Biochemist: Which surface of our target, a fungal N-terminal domain-containing protein from Herpotrichiellaceae, does the nanobody cover? Here are the sequences, each numbered straight along the chain rather than in an antibody scheme.
Target: MDLLLREEAGRAQDISEILNAVRNNDLDHEQDITLAITGLNGLSWALRELNRQIDAVNGRLRKTFANDLKLLQHSVAFTLQDVWTILGRLPRVAIAADYQDAWKELVRYCTNMGKQTLDMRLKTYELFACSLCKVLQR
Starting nanobody: EVQLQASGGGLVQPGGSLRLSCAASGIIFRWSPFSWYRQAPGKQREVVATIRISGGTEYQDSVEGRFTISRDMAKNTVYLQMNSLKPEDTAVYFCNAEEISGGPEDYWGQGTQVTVSS

A model of the two together, with the target as the first chain:
């Protein structure tokens, strides 16, 4: 359970590093890419914090908490996996156009997710993780 | 085709050192986080060390301070420097990569045996 949170936090951090390269090669969208990077780093921090608090729990987690945790983990995993797959289309030797195309694909992915930008969706996950932390602190 | 080739295992006395290597090909090395795992007889495979795309490192508590994961971007190779080896470190060690090009699959090298005995 806690291993999955650490794995997804690591993946969010890794994606943010790839998006740094995307941002460096797509100055027209620099601010929007920065929002996504910030969202990934905020989510990564929140997942690691939640993991630390779960590890500190003495005893079994309540069923409703465990169900909410599972929902968060699956939702994060699906979103990060989709982003990972899109970025995986970058060639080994990428030029600026390749990075710009990758960003276009991420924007199209977000459009297909509804009207949310990537940073807004990531913030939703971060707030969900933080709310679970508050439950554990009670 | 993704290939991870682990090497550097062997027999060593307690307190000794070994350096494991994992040569990678067929992946975008700079965009792949790498991990070393180990599996002792009768136990589940466990992560020992991870190097993130940023170069940041993460360690299992039992090896922190004794083991160091590193990489050489020019050689597409990941290393595990193992110092102050203990009998409890005896295991088959595996390297692992999350490959970003071509899909969301983890890739595994063949294991290399590390044996620590007096």
């Amino acid at each position: 359970m806690d291993l999955l949170l650490r794995e997804e936090a690591g993946r969010a951090q890794d994606i943010s590093e790839i998006l740094n390269a995307v941002r460096n090669n797509d100055l027209d969208h620099e601010q929007d890419i920065t929002l996504a990077i910030t969202g990934l780093n905020g989510l990564s921090w929140a997942l690691r914090e939640l993991n630390r608090q779960i590890d500190a729990v003495n005893g079994r987690l309540r069923k409703t908490f465990a169900n909410d945790l599972k929902l968060l983990q699956h939702s994060v995993a699906f979103t990060l996996q989709d982003v990972w797959t899109i970025l995986g289309r970058l060639p080994r030797v990428a030029i600026a156009a390749d990075y710009q195309d990758a960003w276009k694909e991420l924007v199209r992915y977000c459009t297909n997710m509804g009207k949310q930008t990537l940073d807004m969706r990531l913030k939703t996950y971060e707030l969900f993780a933080c709310s679970l932390c508050k439950v554990l602190q009670r | 085709e993704v290939q991870l080739q682990a090497s550097g295992g062997g027999l060593v006395q307690p307190g000794g050192s070994l350096r494991l290597s994992c040569a990678a090909s067929g992946i975008i090395f700079r965009w792949s986080p790498f991990s070393w795992y180990r599996q002792a007889p009768g136990k589940q495979r466990e992560v020992v060390a991870t190097i993130r795309i940023s170069g940041g490192t993460e360690y299992q508590d039992s090896v922190e301070g004794r083991f160091t994961i590193s990489r050489d971007m020019a050689k597409n190779t990941v290393y595990l420097q193992m110092n102050s080896l203990k009998p409890e470190d005896t295991a088959v060690y595996f390297c692992n990569a999350e490959e970003i090009s071509g899909g969301p699959e983890d890739y595994w090298g063949q294991g290399t045996q590390v044996t620590v005995s007096s």

Structural biologist: Mostly a helical face, plus a short loop. On the target, E7, D14 and E17 supply negative charge, R11 and R48 positive charge, and I18, A21, W84 and L87 a greasy patch; L90 and R92 sit on the loop. In the starting binder, I53 and I100 reach the greasy patch, R52 pairs with D14, E58 with R48 and E98 with R11. Keep in mind that every structure and every verdict here comes from computation; nothing has been measured.

Biochemist: Claim: the design with R to Q at position 30, P to M at 33, I to V at 100 and G to I at 103 is a better binder than the starting one. Agree or disagree?

Structural biologist: Disagree; it is predicted to bind worse, so the starting design stays the incumbent. There, binder P33 rests against target D14 and W84, and I100 against I18, W84, L87 and G88, while R30 and G103 make only marginal contact. The variant has no reliable modelled pose, so its contacts can't explain the drop, and four mutations together leave none to blame.

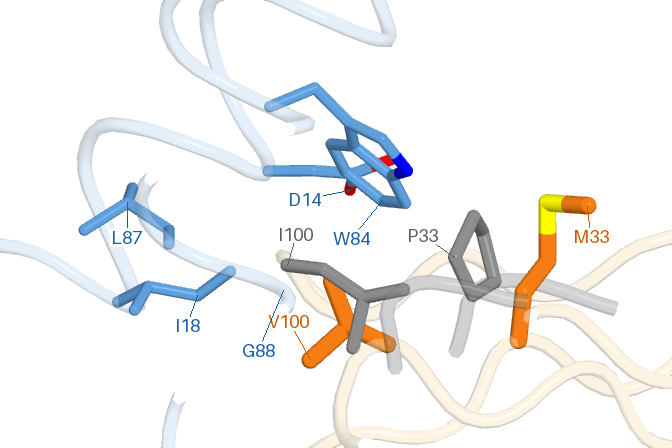
I100V and P33M in close-up, with the old side chains gray, the new ones orange and target residues D14, I18, W84, L87 and G88 blue. Here and below, any dashes link polar atoms that lie close in one sampled model; a bond that most other predictions lack is treated as absent in the text.

Biochemist: Would I to N at position 28 make the binder better?

Structural biologist: Probably not; it looks unchanged, and the incumbent stays. I28 in CDR1 lies against target R92, and N28 does the same. My inference is that this spot beside a charged, exposed arginine has little need of a greasy side chain.

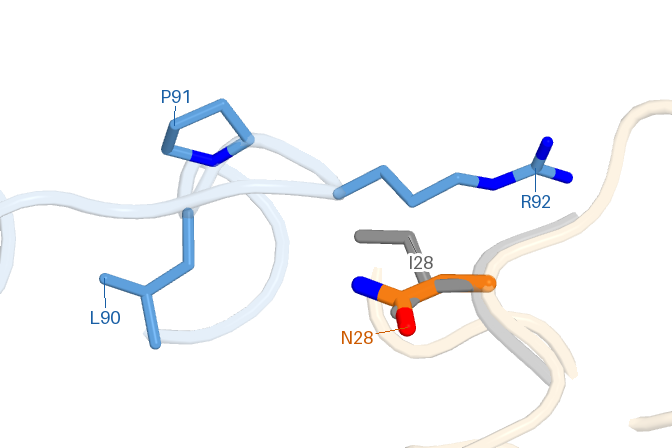
I28N in close-up, with target residues L90, P91 and R92.

Biochemist: With G to D at position 56, is binding to the target tightened or loosened?

Structural biologist: Tightened, by the prediction, and this becomes the incumbent. G56 in CDR2 has no steady contact with the target. D56 hydrogen-bonds to target Q13, and neighbouring S54 gains a hydrogen bond to Q13 as well. The likely reason is that a polar side chain now meets a polar residue where glycine had nothing to offer.

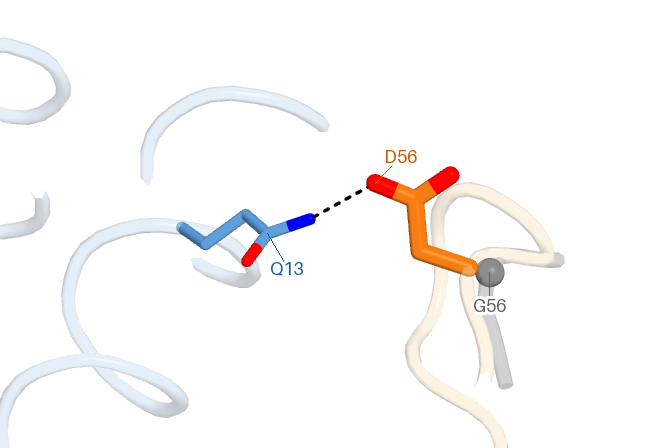
G56D in close-up, with target residue Q13.

Biochemist: Next, W to F at position 31, P to V at 33, S to R at 101 and G to S at 102. Assuming that variant were built, would it beat the incumbent at binding the target?

Structural biologist: Most likely, yes, on the predictions, and it takes over as the incumbent. F31 keeps W31's place against target I18 and A21. V33 has only a light contact with D14, and S102 has no steady one. The new reach comes from R101, which lies along L90, P91 and R92 despite sharing R92's charge. The hydrogen bonds from S54 and D56 to Q13 disappear. Perhaps the longer side chain at 101 outweighs those losses, but the four mutations aren't separated.

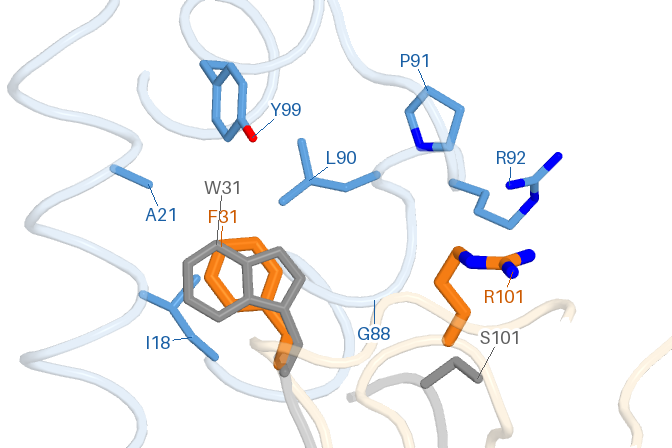
W31F and S101R in close-up, with target residues I18, A21, G88, L90, P91, R92 and Y99.

Biochemist: Would I to Q at position 53 with D to G at 56 leave the binder binding the target any differently from the incumbent?

Structural biologist: Yes, far more weakly by prediction, so the incumbent stays. Its I53 sits against D14, E17, I18 and W84 while its backbone hydrogen-bonds to D14, and D56 forms a salt bridge with target R48. The variant has no dependable pose. I'd infer that the pair costs greasy contact and a charge partner at once; which matters more can't be told.

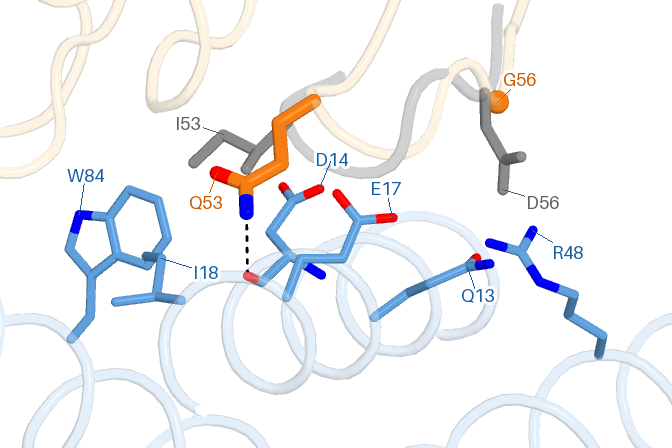
I53Q and D56G in close-up, with target residues Q13, D14, E17, I18, R48 and W84.

Biochemist: Could I trouble you to assess whether G to W at position 26, I to A at 27, I to Y at 28 and I to H at 53 turn this into a better or a worse binder?

Structural biologist: A much worse binder, as predicted; the incumbent holds. G26 and I27 only graze target R92, and I28 rests against it, whereas I53 is buried against D14, E17, I18 and W84. Again the variant yields no trustworthy pose. A more polar histidine in I53's greasy site may contribute, though three CDR1 mutations came with it.

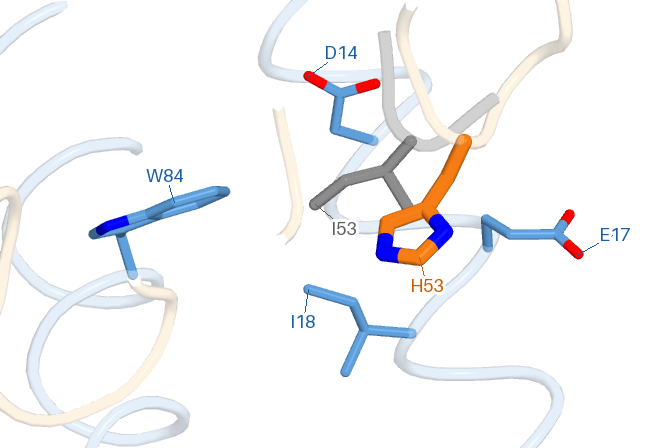
I53H laid onto the earlier design's pose, with target residues D14, E17, I18 and W84.

Biochemist: Claim: the variant with E to L at position 58 and I to P at 100 is a better binder than the incumbent. Agree or disagree?

Structural biologist: Agree, it is predicted to bind better, and it becomes the incumbent. By this stage E58 has no steady target contact, and neither does L58. P100 still touches W84 and L87 but gives up I18 and G88, and S54 loses its contact with Q13. The contacts shrink, so they don't explain the gain, and the two mutations can't be told apart.

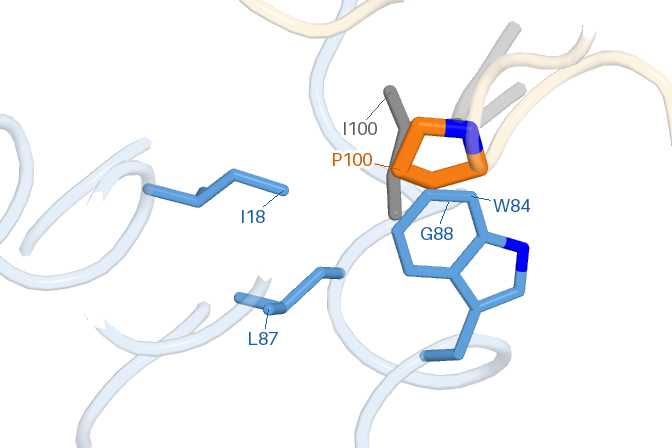
I100P in close-up, with target residues I18, W84, L87 and G88.

Biochemist: Would G to Y at position 26 together with R to G at 52 make the binder better?

Structural biologist: Probably not; it looks far worse, and the incumbent stays. R52 makes a salt bridge with target D14 and lies against G10. In the variant the binder is modelled in a different pose, with G52 merely near F65 and D68 and Y26 without steady contact. Losing the positive charge opposite D14 is a plausible cause, but Y26 arrived alongside it.

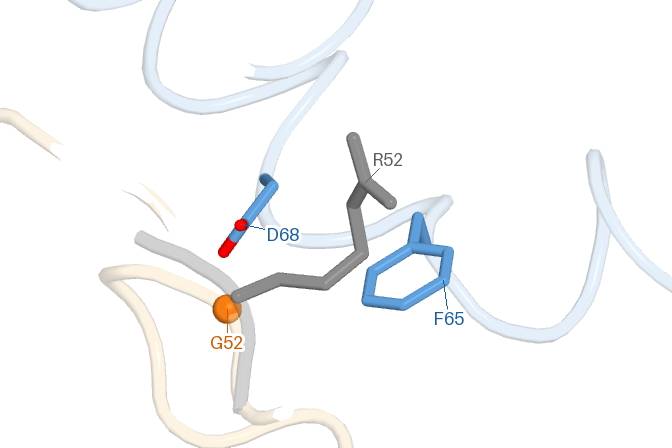
R52G in close-up, with the old binder laid onto the new pose and target residues F65 and D68.

Biochemist: With R to A at position 52 and I to K at 53, is binding tightened or loosened?

Structural biologist: Loosened, and by a wide margin, on the predictions; no change of incumbent. R52 brings its salt bridge to D14, and I53 its contacts with D14, E17, I18 and W84. No confident placement comes out for the variant. The likely trouble is a charge removed from one site and another put into a largely greasy one, though the two effects aren't separated.

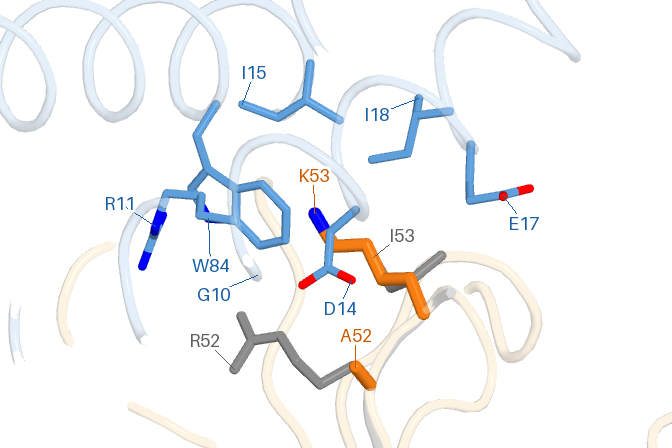
I53K and R52A laid onto the earlier design's pose, with target residues G10, R11, D14, I15, E17, I18 and W84.

Biochemist: Now I to N at position 28, L to E at 58, P to N at 100 and G to P at 103. Assuming this were built, would it beat the incumbent?

Structural biologist: Most likely, yes, as predicted, and it becomes the incumbent. N100 touches I18 and W84, and its side chain hydrogen-bonds to the target backbone at W84 and G88, which proline's cannot do. That is my best guess at the reason, unproven with four mutations. N28 makes slight contact with R92; E58 and P103 make no steady contact. Elsewhere, the G26 backbone gains a hydrogen bond to R92 and R52 one to the backbone of G10, while R30 loses its hydrogen bond to Y99.

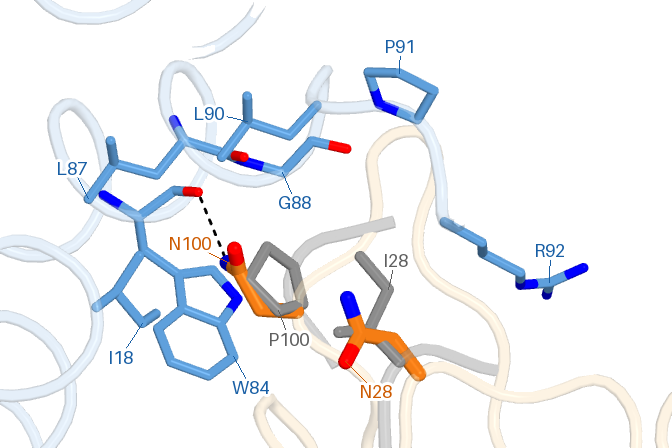
P100N and I28N in close-up, with target residues I18, W84, L87, G88, L90, P91 and R92.

Biochemist: Would N to Y at position 100 leave the binder binding any differently from the incumbent?

Structural biologist: Yes, far more weakly by prediction, so the incumbent stays. Y100 covers more, touching I18, W84, L87 and G88, but N100's hydrogen bonds to the backbone of W84 and G88 are gone. So are those from G26 to R92 and from R52 to G10. As this is a single mutation, the loss is its own; I infer that the bulky ring disturbs the surrounding fit.

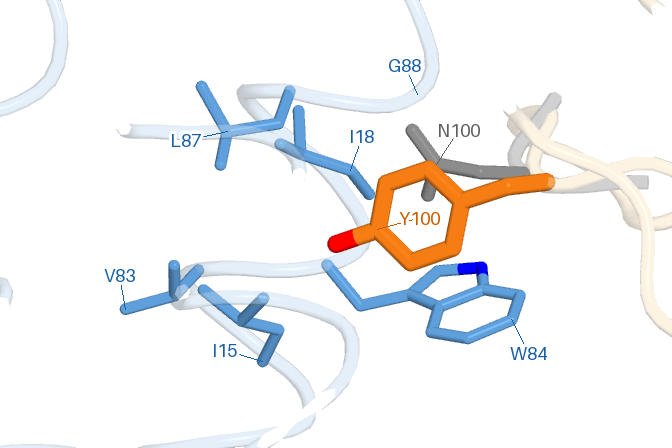
N100Y in close-up, with target residues I15, I18, V83, W84, L87 and G88.

Biochemist: Could I trouble you to assess whether G to S at position 26 gives a better or a worse binder?

Structural biologist: Neither; it is predicted to stay comparable, and the incumbent is kept. Residue 26 hydrogen-bonds to target R92 through its backbone, and S26 does so too. A small added side chain probably matters little when the backbone makes the contact.

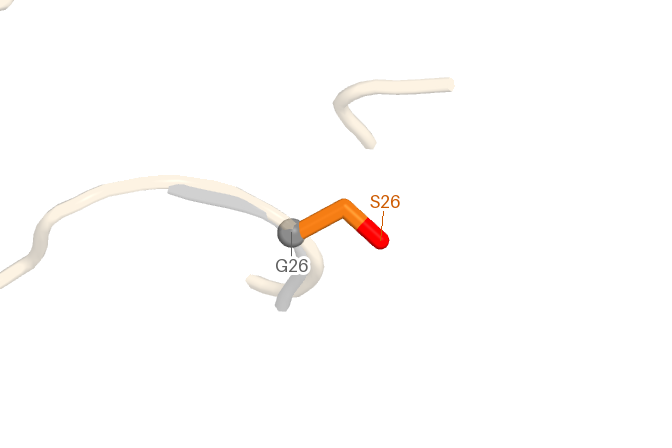
G26S in close-up, with no target residue close enough to be drawn.

Biochemist: Claim: R to K at position 52, S to H at 54, D to E at 56 and N to Y at 100 together give a better binder than the incumbent. Agree or disagree?

Structural biologist: Disagree; it is predicted to bind far worse, and the incumbent stays. R52 has salt bridges to E7 and D14, whereas K52 only brushes D14. H54 gains contacts with G10, D14 and E17, and E56 keeps the salt bridge to R48 but loses the hydrogen bond to Q13. Y100 regains greasy contacts, yet I53 loses E17, I18 and W84. N100Y was already harmful alone in the predictions, so it may account for much of this; the other three remain unresolved.

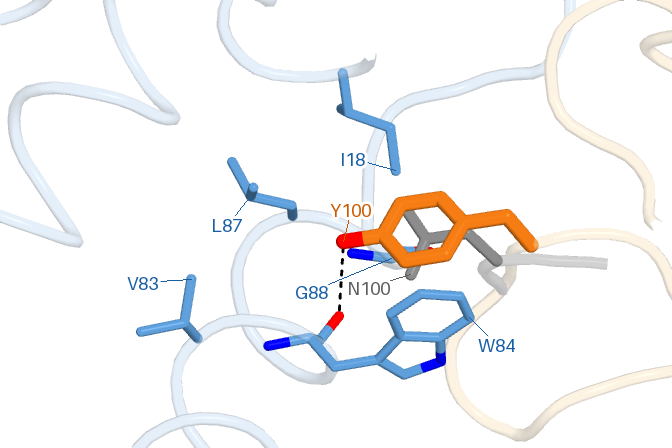
N100Y in close-up within the four-mutation variant, with target residues I18, V83, W84, L87 and G88.

Biochemist: Would F to I at position 31 with D to E at 56 make the binder better?

Structural biologist: Probably not; it looks far worse, and the incumbent stays. F31 lies against target I18 and A21, while D56 bonds with Q13 and R48. The variant has no confident pose, so contacts can't settle the cause. Losing the aromatic ring at 31 is one possibility, the longer acid at 56 another.

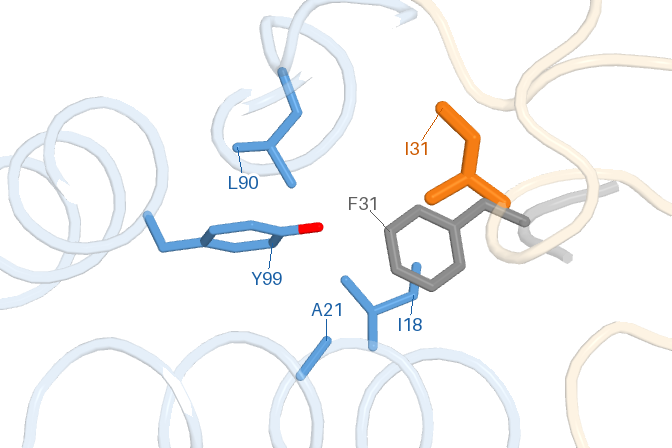
F31I in close-up, with target residues I18, A21, L90 and Y99.

Biochemist: With F to W at position 31, E to D at 99, N to I at 100 and R to S at 101, is binding tightened or loosened?

Structural biologist: Loosened, strongly so in the predictions, and the incumbent is retained. W31 adds E17 to the contacts with I18 and A21, and I100 touches I18, W84, L87 and G88. But D99 loses E99's salt bridge to R92, I100 lacks N100's hydrogen bonds, and S101 barely reaches G88. Fewer polar links probably outweigh the extra greasy contact, with no single mutation identified.

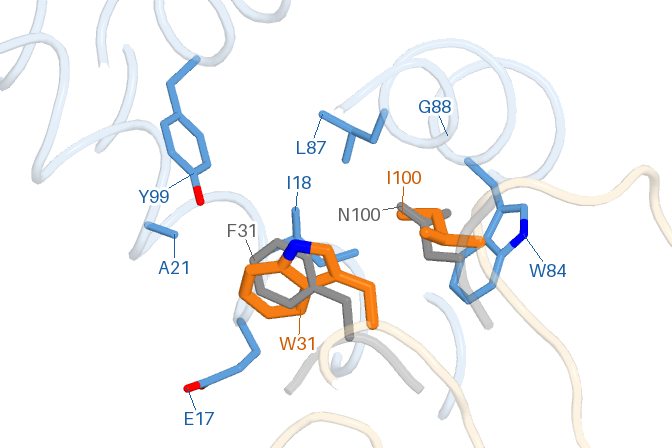
N100I and F31W in close-up, with target residues E17, I18, A21, W84, L87, G88 and Y99.

Biochemist: Which design stands at the end, and how does it compare with the start?

Structural biologist: The one that brought in N28, E58, N100 and P103, on top of F31, V33, D56, R101 and S102. It is predicted to bind far better than the starting design, with a confident modelled interface.
Final nanobody: EVQLQASGGGLVQPGGSLRLSCAASGINFRFSVFSWYRQAPGKQREVVATIRISGDTEYQDSVEGRFTISRDMAKNTVYLQMNSLKPEDTAVYFCNAEENRSPPEDYWGQGTQVTVSS

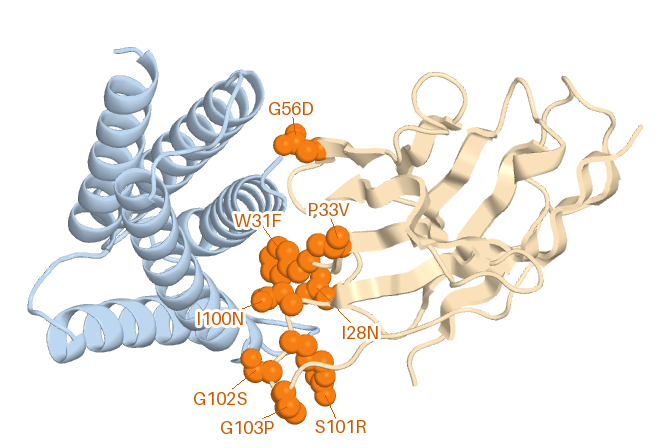
The whole final complex, with the target pale blue, the binder pale orange and the side chains that differ from the start as orange spheres.

Biochemist: So what does this target want from a binder?

Structural biologist: The predictions favor a positive charge at 52, specifically arginine, facing E7 and D14: glycine, alanine and lysine all appear only in far weaker designs, though always with other mutations. Position 53 wants a greasy isoleucine against I18 and W84; glutamine, histidine and lysine fare badly there, again in company. At 56, aspartate helps on its own, opposite Q13 and R48. At 100, asparagine is favored for touching the greasy patch while bonding to the backbone, and tyrosine is the clearest thing to avoid, since it fails alone. An aromatic at 31 suits I18 and A21, with phenylalanine in the best design. Glutamates at 98 and 99 pair with R11 and R92, though 98 was never varied. Arginine at 101 adds loop contact, but its own share is unproven. Positions 26 and 28 tolerate small changes, as serine and asparagine show; bulky residues there appear only in losing combinations. Above all, more contact isn't automatically better: polar partners have to be kept too.